A nanobody against a DUF2835 domain-containing protein from Thioalkalivibrio

Target sequence, possibly one domain of the protein: MRRFRLRLAISRQEMEDYYTGRAAVVFAQADSGESVQFPARLLRSHLDQRGVHGVFELITGDDYKLREFRRV

Starting nanobody (VHH): QLQLVESGGGLVQAGGSMRLSCAASGTISLDPAGWHRQAPGKQRELVARISEDIIIYDDSVKGRFTISRDNTKNTVYLQMNSLKVEDTAVYYCAAEVNTDKIRKDLEEYWGQGTQVTVSS

Folding the sequences together gives this model.
């Protein structure tokens, strides 16, 4: 299992690009220093009036295929 | 006889651009696949990795390099922009194959490498 801890601060306005399909992916820097690009659809269940904010964990197998995306 | 074949390397001036290609023989899955590099006297390091779900970049190449994949050609690419002298290295394509869900380790297949030289 591989874990990427991501600190997200995406405004409601920025989220509109993902809703309208102008952008399909999100870039975020992991606490470990890598830049991680992942599908924007993972943010839908975490969207509120401010957008998407907080600390999240992106979890993959050793093959880098997604298993879980969760708030921590 | 699984093979990864890199192409596209060469000499370029700092600030320039270059695109590397890595073609896989028909039984290698490029999911995940990636690029690594090794500068003289240094250890091989990850540059970028792509899977069906995510892409990872080393922080040193963020915003300058883009990895992509064309499944119809079984090929992975590395577009390198704003090249710096410190990007000079042999670049290796790698693909990881998980043939058994129970096994912990992935089999890695590596190309022979392609030299990228960035002059000031």
């Amino acid at each position: 299992m591989r874990r990427f801890r991501l600190r997200l601060a995406i405004s409601r306005q920025e989220m509109e690009d993902y809703y309208t399909g102008r952008a399909a992916v999100v870039f975020a820097q992991a606490d470990s220093g890598e830049s991680v690009q992942f599908p924007a659809r993972l943010l839908r269940s975490h969207l509120d009036q401010r957008g998407v904010h907080g600390v999240f964990e992106l979890i993959t197998g050793d093959d880098y295929k997604l298993r879980e995306f969760r708030r921590v | 006889q699984l093979q990864l074949v890199e192409s596209g390397g060469g000499l370029v001036q700092a600030g320039g651009s270059m695109r590397l290609s890595c073609a896989a023989s028909g039984t290698i899955s490029l999911d995940p696949a990636g690029w690594h590099r090794q500068a003289p006297g240094k250890q091989r390091e990850l540059v970028a990795r792509i899977s069906e779900d995510i892409i990872i970049y080393d922080d040193s190449v963020k915003g300058r390099f883009t990895i992509s994949r064309d499944n119809t050609k079984n090929t992975v690419y590395l577009q390198m922009n704003s090249l710096k002298v410190e990007d000079t290295a042999v670049y290796y394509c790698a693909a990881e194959v998980n043939t058994d869900k129970i096994r912990k380790d992935l089999e890695e297949y590596w190309g022979q490498g392609t030299q990228v030289t960035v002059s000031s």

The site combines target strands with the loop from Asp62 to Leu66. In the binder's CDR2, Ile55 and Tyr57 pair backbone to backbone with target Gln37 and Ser35, while Ile54 and Ile56 lie against target Phe4 and Tyr64. CDR1 and CDR3 meet the loop. Numbering is sequential along each chain, without an antibody scheme. All structures and outcomes here are computed predictions, not experimental measurements.

Each step makes substitutions in the baseline, the best binder so far, which is initially the starting nanobody.

1. Asp31→Gln, in CDR1, is expected to give a weaker binder. Asp31 forms a salt bridge with target Lys65, which a neutral amide cannot reproduce. The lost charge may matter here, but the variant has no reliable pose in which to check.

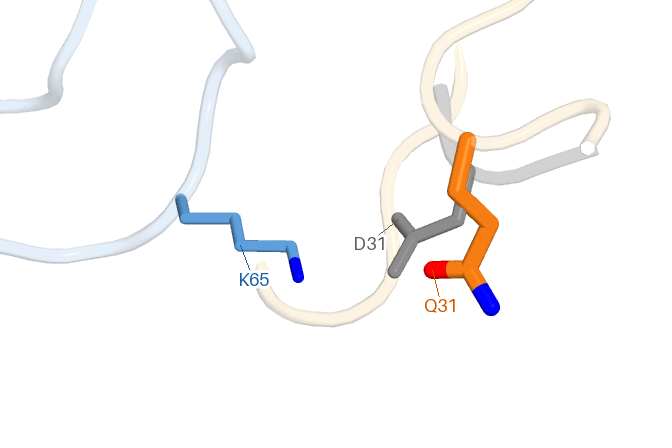
Asp31→Gln beside target Lys65, with the old side chain gray, the new one orange and target residues blue. Here and below, any dashes link polar atoms that lie close in one sampled model; the description keeps to bonds found in a majority of the models.

2. With Tyr57→Arg in CDR2 and Lys104→Gly in CDR3, predicted binding is far weaker. Tyr57 rests against target Phe27 alongside its backbone pairing, whereas Lys104 has no steady partner. Losing the aromatic contact is the likelier cause, though the substitutions are not separated and the new pose is uncertain.

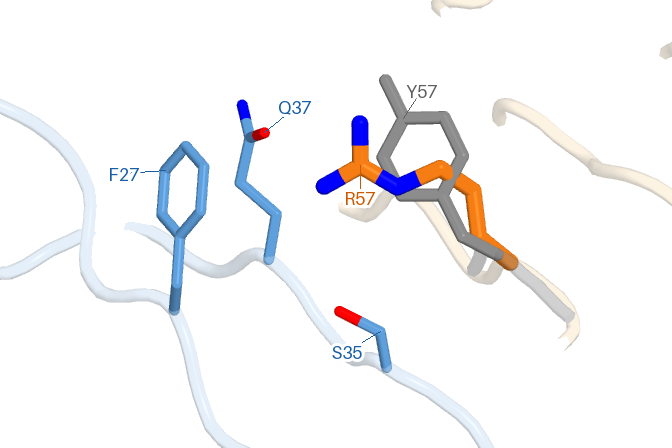
Tyr57→Arg with target Phe27, Ser35 and Gln37.

3. Asp31→Phe, Pro32→Lys, Ser51→Tyr and Ile54→Trp together make predicted binding much weaker. The original CDR1 and CDR2 residues fit around target Asp63, Tyr64 and Lys65, with Ile54 also reaching target Phe4 and Leu58. Every replacement is larger, so crowding is plausible, but the variant cannot be placed with confidence.

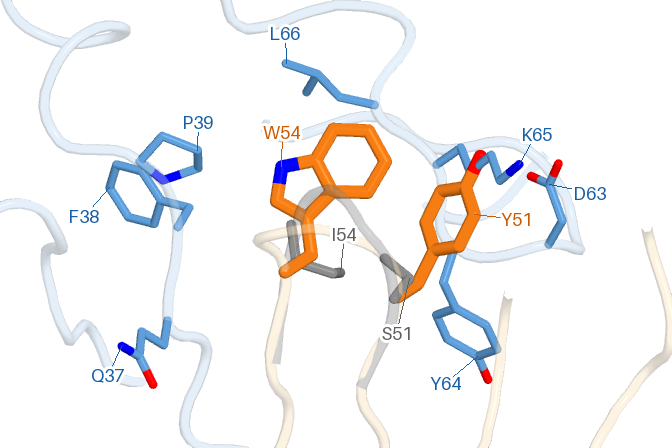
Ile54→Trp and Ser51→Tyr, laid onto the earlier design's pose, near target Gln37 to Pro39 and Asp63 to Leu66.

4. Predicted binding is weaker after Asp53→Glu in CDR2. Asp53 touches target Lys65 and Leu66 and hydrogen-bonds to the latter's backbone; the longer glutamate instead reaches target Pro39 and forms a salt bridge with Arg41, in a target helix. Despite gains nearby, binder Pro32 and Ile54 lose their packing against target Tyr64, and binder Arg49 its hydrogen bond to it. These losses may outweigh the new ion pair.

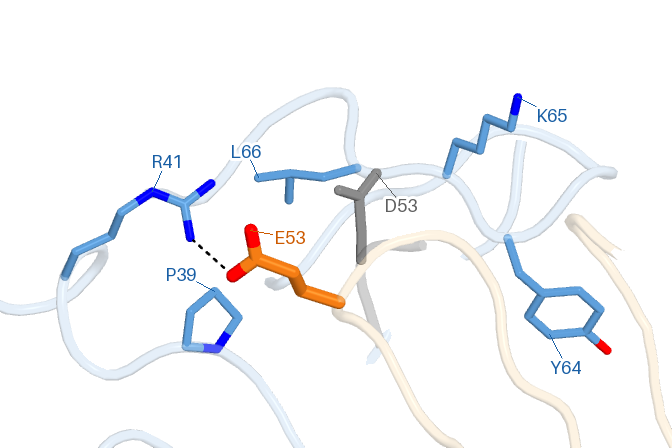
Asp53→Glu among target Pro39, Arg41 and Tyr64 to Leu66.

5. A variant combining Arg49→Ala, Ile54→Thr, Tyr57→Thr and Leu106→Tyr is expected to be a far weaker binder. The three CDR2 substitutions trim side chains that cover target Tyr64, Phe4, Leu58 and Phe27, while the fourth alters a CDR3 contact with target Asp63. Lost nonpolar packing is a reasonable inference, although no dependable pose emerges.

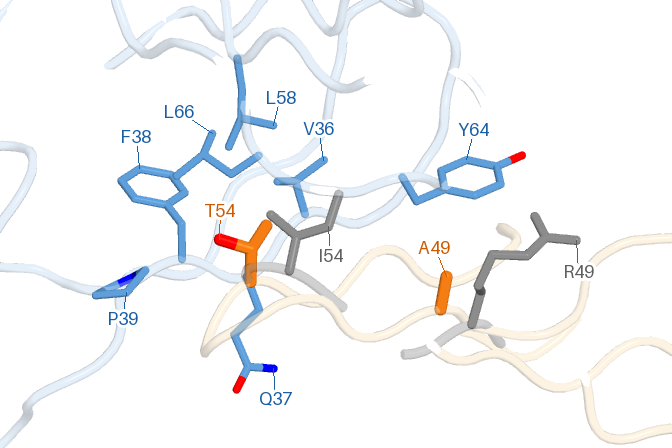
Ile54→Thr and Arg49→Ala with target Val36 to Pro39, Leu58, Tyr64 and Leu66.

6. Pro32→Ser, in CDR1, makes predicted binding stronger and enters the baseline. Proline lies against target Asp63 and Tyr64 but cannot donate a hydrogen bond. Serine stays against Asp63 and bonds to its backbone, which probably helps. Elsewhere, binder Asp53 trades its bond to target Leu66 for a salt bridge with target Arg41, binder Glu96 meets Asp63, and binder Arg49 loses its bond to Tyr64, so the cause may not be purely local.

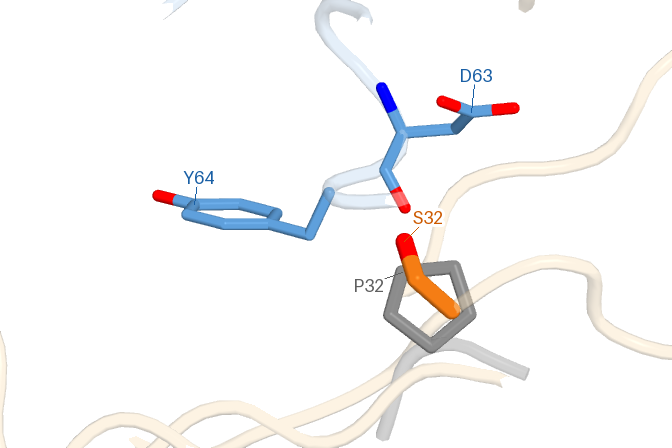
Pro32→Ser beside target Asp63 and Tyr64.

7. Ile55→Ala, in CDR2, is expected to yield a weaker binder. Both residues touch target Gln37 and pair with its backbone, so the contacts do not explain the result. Alanine's lower preference for strand conformations is one possibility.

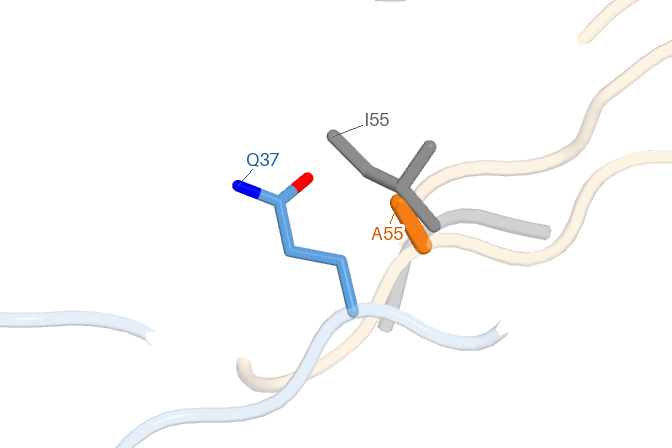
Ile55→Ala opposite target Gln37.

8. With Ile28→Gly in CDR1 and Glu96→Ile in CDR3, predicted binding is stronger, and both are carried forward. Position 28 has no lasting target contact in either form. Glu96 sets a carboxylate beside target Asp63; isoleucine keeps that contact without the like charge and also reaches target Tyr64. This makes it the likelier contributor, though it is not tested alone. Binder Asp53 also regains its bond to target Leu66, while binder Lys104 approaches the similarly charged target Arg67.

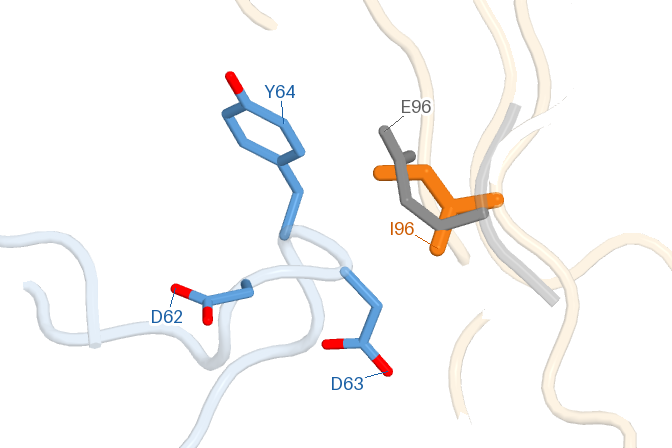
Glu96→Ile with target Asp62, Asp63 and Tyr64.

9. Asp31→Gln, repeated on the current baseline, leaves predicted binding about the same, and Asp31 stays. The salt bridge to target Lys65 becomes a hydrogen bond, glutamine also touches target Asp63, and binder Lys104 no longer sits near target Arg67. These changes may balance. The contrast with step 1 shows that a substitution's effect depends on the surrounding sequence.

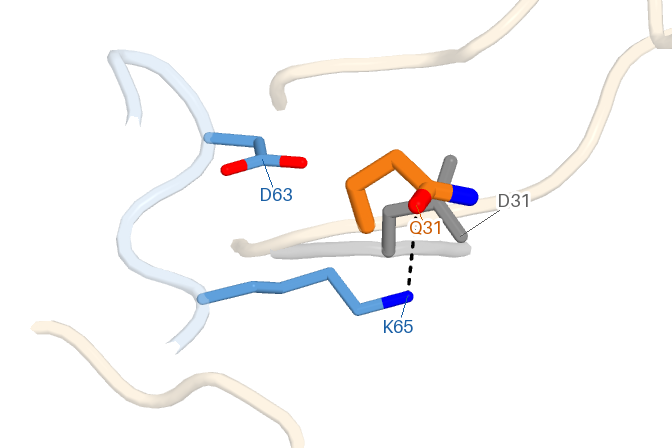
Asp31→Gln with target Asp63 and Lys65.

10. The charge reversal Asp53→Lys gives weaker predicted binding. Contact with target Leu66 gives way to a backbone pairing with target Gln29, and the binder adopts a different pose. A positive side chain may be unwelcome in the original location, near target Arg41 and Lys65.

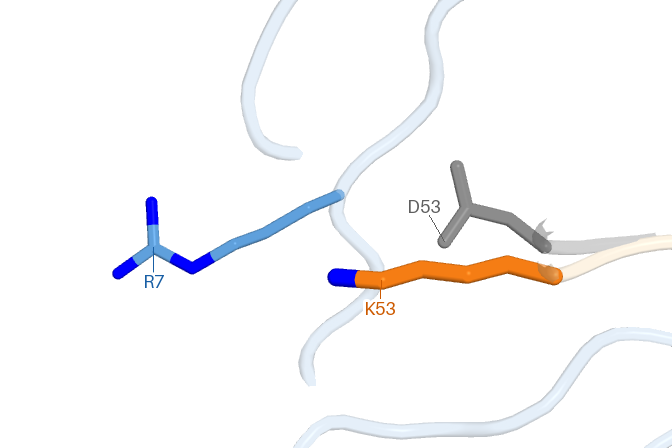
Asp53→Lys with target Arg7, the old binder laid onto the new pose.

11. Predicted binding is essentially unchanged by Asp31→Lys, which is not kept. Lysine gives up the salt bridge with target Lys65 and lies against target Asp63. Binder Ser32 loses its bond to Asp63, but the like-charge approach of binder Lys104 to target Arg67 also disappears. On this baseline, the salt bridge seems dispensable.

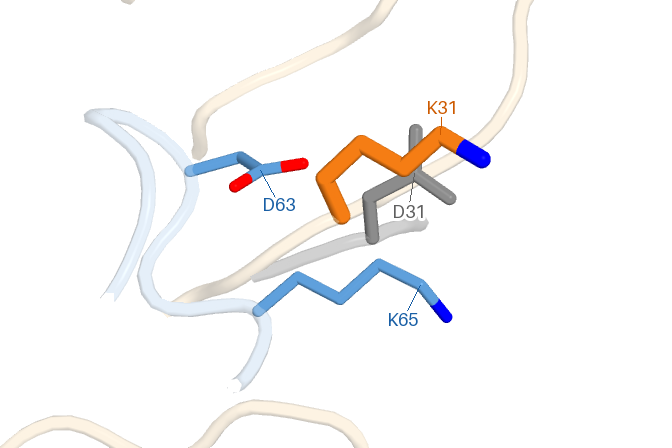
Asp31→Lys with target Asp63 and Lys65.

12. Ser32→Trp, Ser51→Asn, Asp53→Phe and Ile54→Trp are expected to produce a much weaker binder. The first three original residues hydrogen-bond to the target backbone at Asp63, Tyr64 and Leu66, respectively, and Ile54 touches target Leu58. Larger side chains probably disrupt this close fit, but without a credible pose none can be singled out.

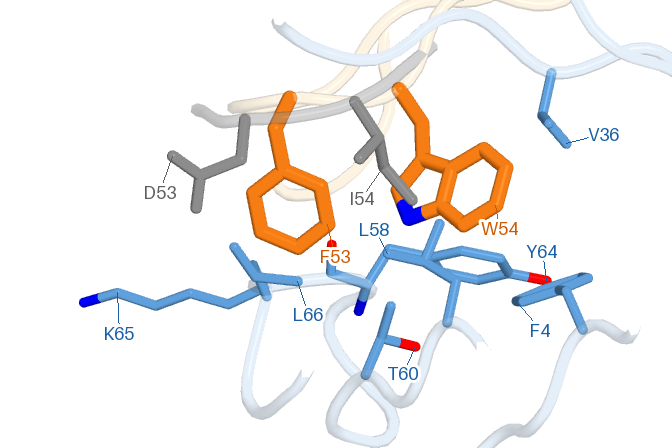
Ile54→Trp and Asp53→Phe amid target residues including Phe4, Leu58, Tyr64 and Leu66.

13. After Ile54→Phe and Ile56→Phe in CDR2, predicted binding is weaker. Phe54 keeps target Leu58 and adds target Phe38, Leu42 and Leu66. Phe56 keeps target Phe4 and Tyr64 while exchanging Glu34 for Val36. Wider hydrophobic contact brings no benefit here, perhaps because rigid rings fit less comfortably than branched aliphatic chains.

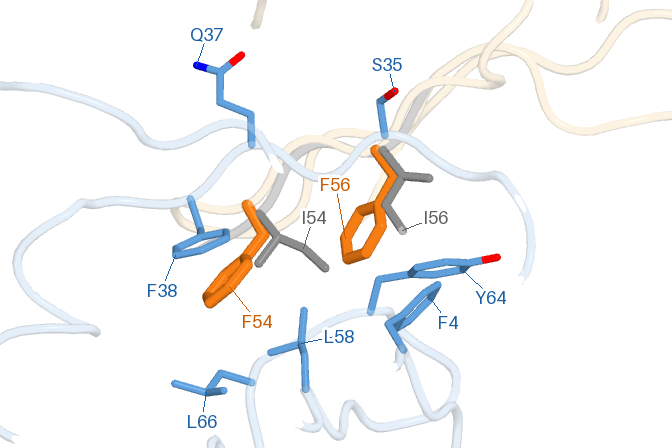
Ile54→Phe and Ile56→Phe with target residues including Phe4, Phe38, Leu58 and Tyr64.

14. The combination of Asp31→Gln, Ser51→Ala, Asp53→Glu and Ile55→Ala is expected to be a stronger binder and becomes the baseline. Gln31 replaces the salt bridge to target Lys65 with a hydrogen bond. Ala51 stays against target Tyr64 without serine's bond to its backbone. Glu53 leaves target Leu66 for a salt bridge with target Arg41, and Ala55 preserves the pairing with target Gln37. Three of these were neutral or unfavorable alone on earlier comparisons. Ala51 may help, or the altered surroundings may now suit Glu53; no variant isolates the cause.

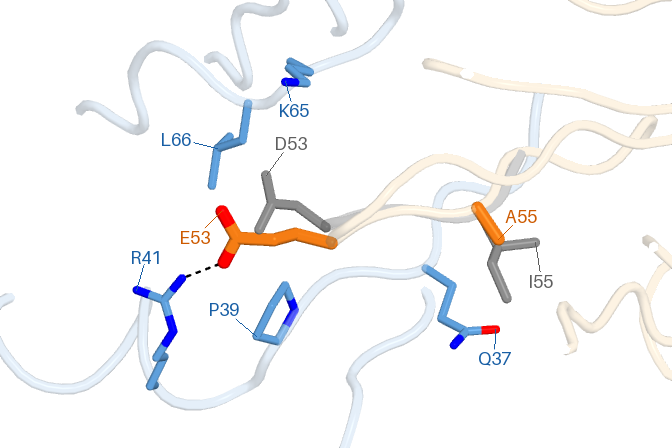
Asp53→Glu and Ile55→Ala with target Gln37, Pro39, Arg41, Lys65 and Leu66.

15. Ala51→Asn makes predicted binding far weaker. Asparagine hydrogen-bonds to the backbone of target Tyr64, but its packing shifts from that residue to Lys65. Binder Gln31, Ser32 and Tyr57 also lose contact with target Asp63, Tyr64 and Phe27, respectively. Since serine and alanine are both accommodated, small size appears to matter more here than the hydrogen bond.

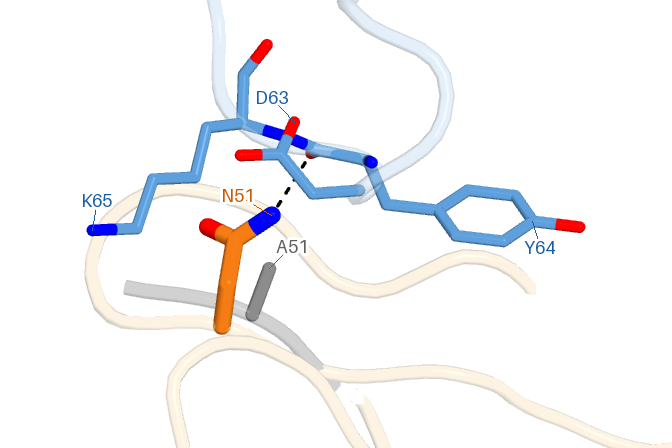
Ala51→Asn beside target Asp63, Tyr64 and Lys65.

16. Glu52→Gly in CDR2, with Asn98→Lys, Lys101→Ser and Lys104→Asn in CDR3, leaves predicted binding much as it was, and the baseline stands. Glu52 only grazes target Lys65, and positions 98 and 101 have no consistent partner. Removing the positive charge near target Arg67 brings no evident net gain, even with added packing by binder Gln31, Ala51 and Glu53.

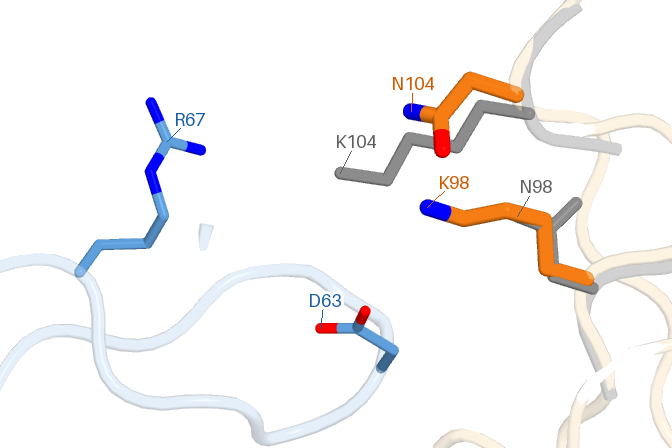
Lys104→Asn and Asn98→Lys with target Asp63 and Arg67.

The best design overall comes from step 14 and is expected to be a far stronger binder than the start, with a confidently modelled interface. It carries Ile28→Gly, Asp31→Gln, Pro32→Ser, Ser51→Ala, Asp53→Glu, Ile55→Ala and Glu96→Ile.

Final sequence: QLQLVESGGGLVQAGGSMRLSCAASGTGSLQSAGWHRQAPGKQRELVARIAEEIAIYDDSVKGRFTISRDNTKNTVYLQMNSLKVEDTAVYYCAAIVNTDKIRKDLEEYWGQGTQVTVSS

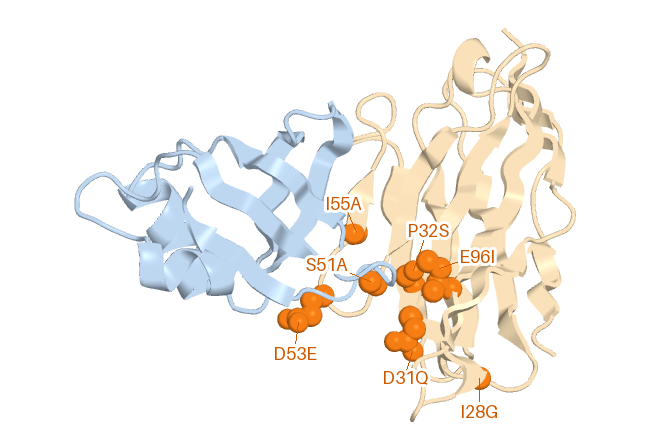
The final complex, with the target pale blue, the binder pale orange and side chains that differ from the start as orange spheres.

The predictions favor a binder whose CDR2 pairs with the target strand at Ser35 and Gln37, with isoleucines at 54 and 56 covering target Leu58, Phe4 and Tyr64, and Tyr57 against target Phe27. Around target Asp63 and Tyr64, they favor serine at binder position 32, a small residue at 51 and probably a nonpolar one at 96, with Arg49 and Leu106 retained. Position 53 suits an acid within reach of target Arg41, although glutamate there, like alanine at 55, is favored only in combination. Position 31 tolerates acidic, neutral or basic side chains once the substitutions at 28, 32 and 96 are in place. The predictions disfavor lysine at 53, asparagine at 51, paired aromatic rings at 54 and 56, and combinations that crowd the target loop or strip CDR2 of its packing side chains.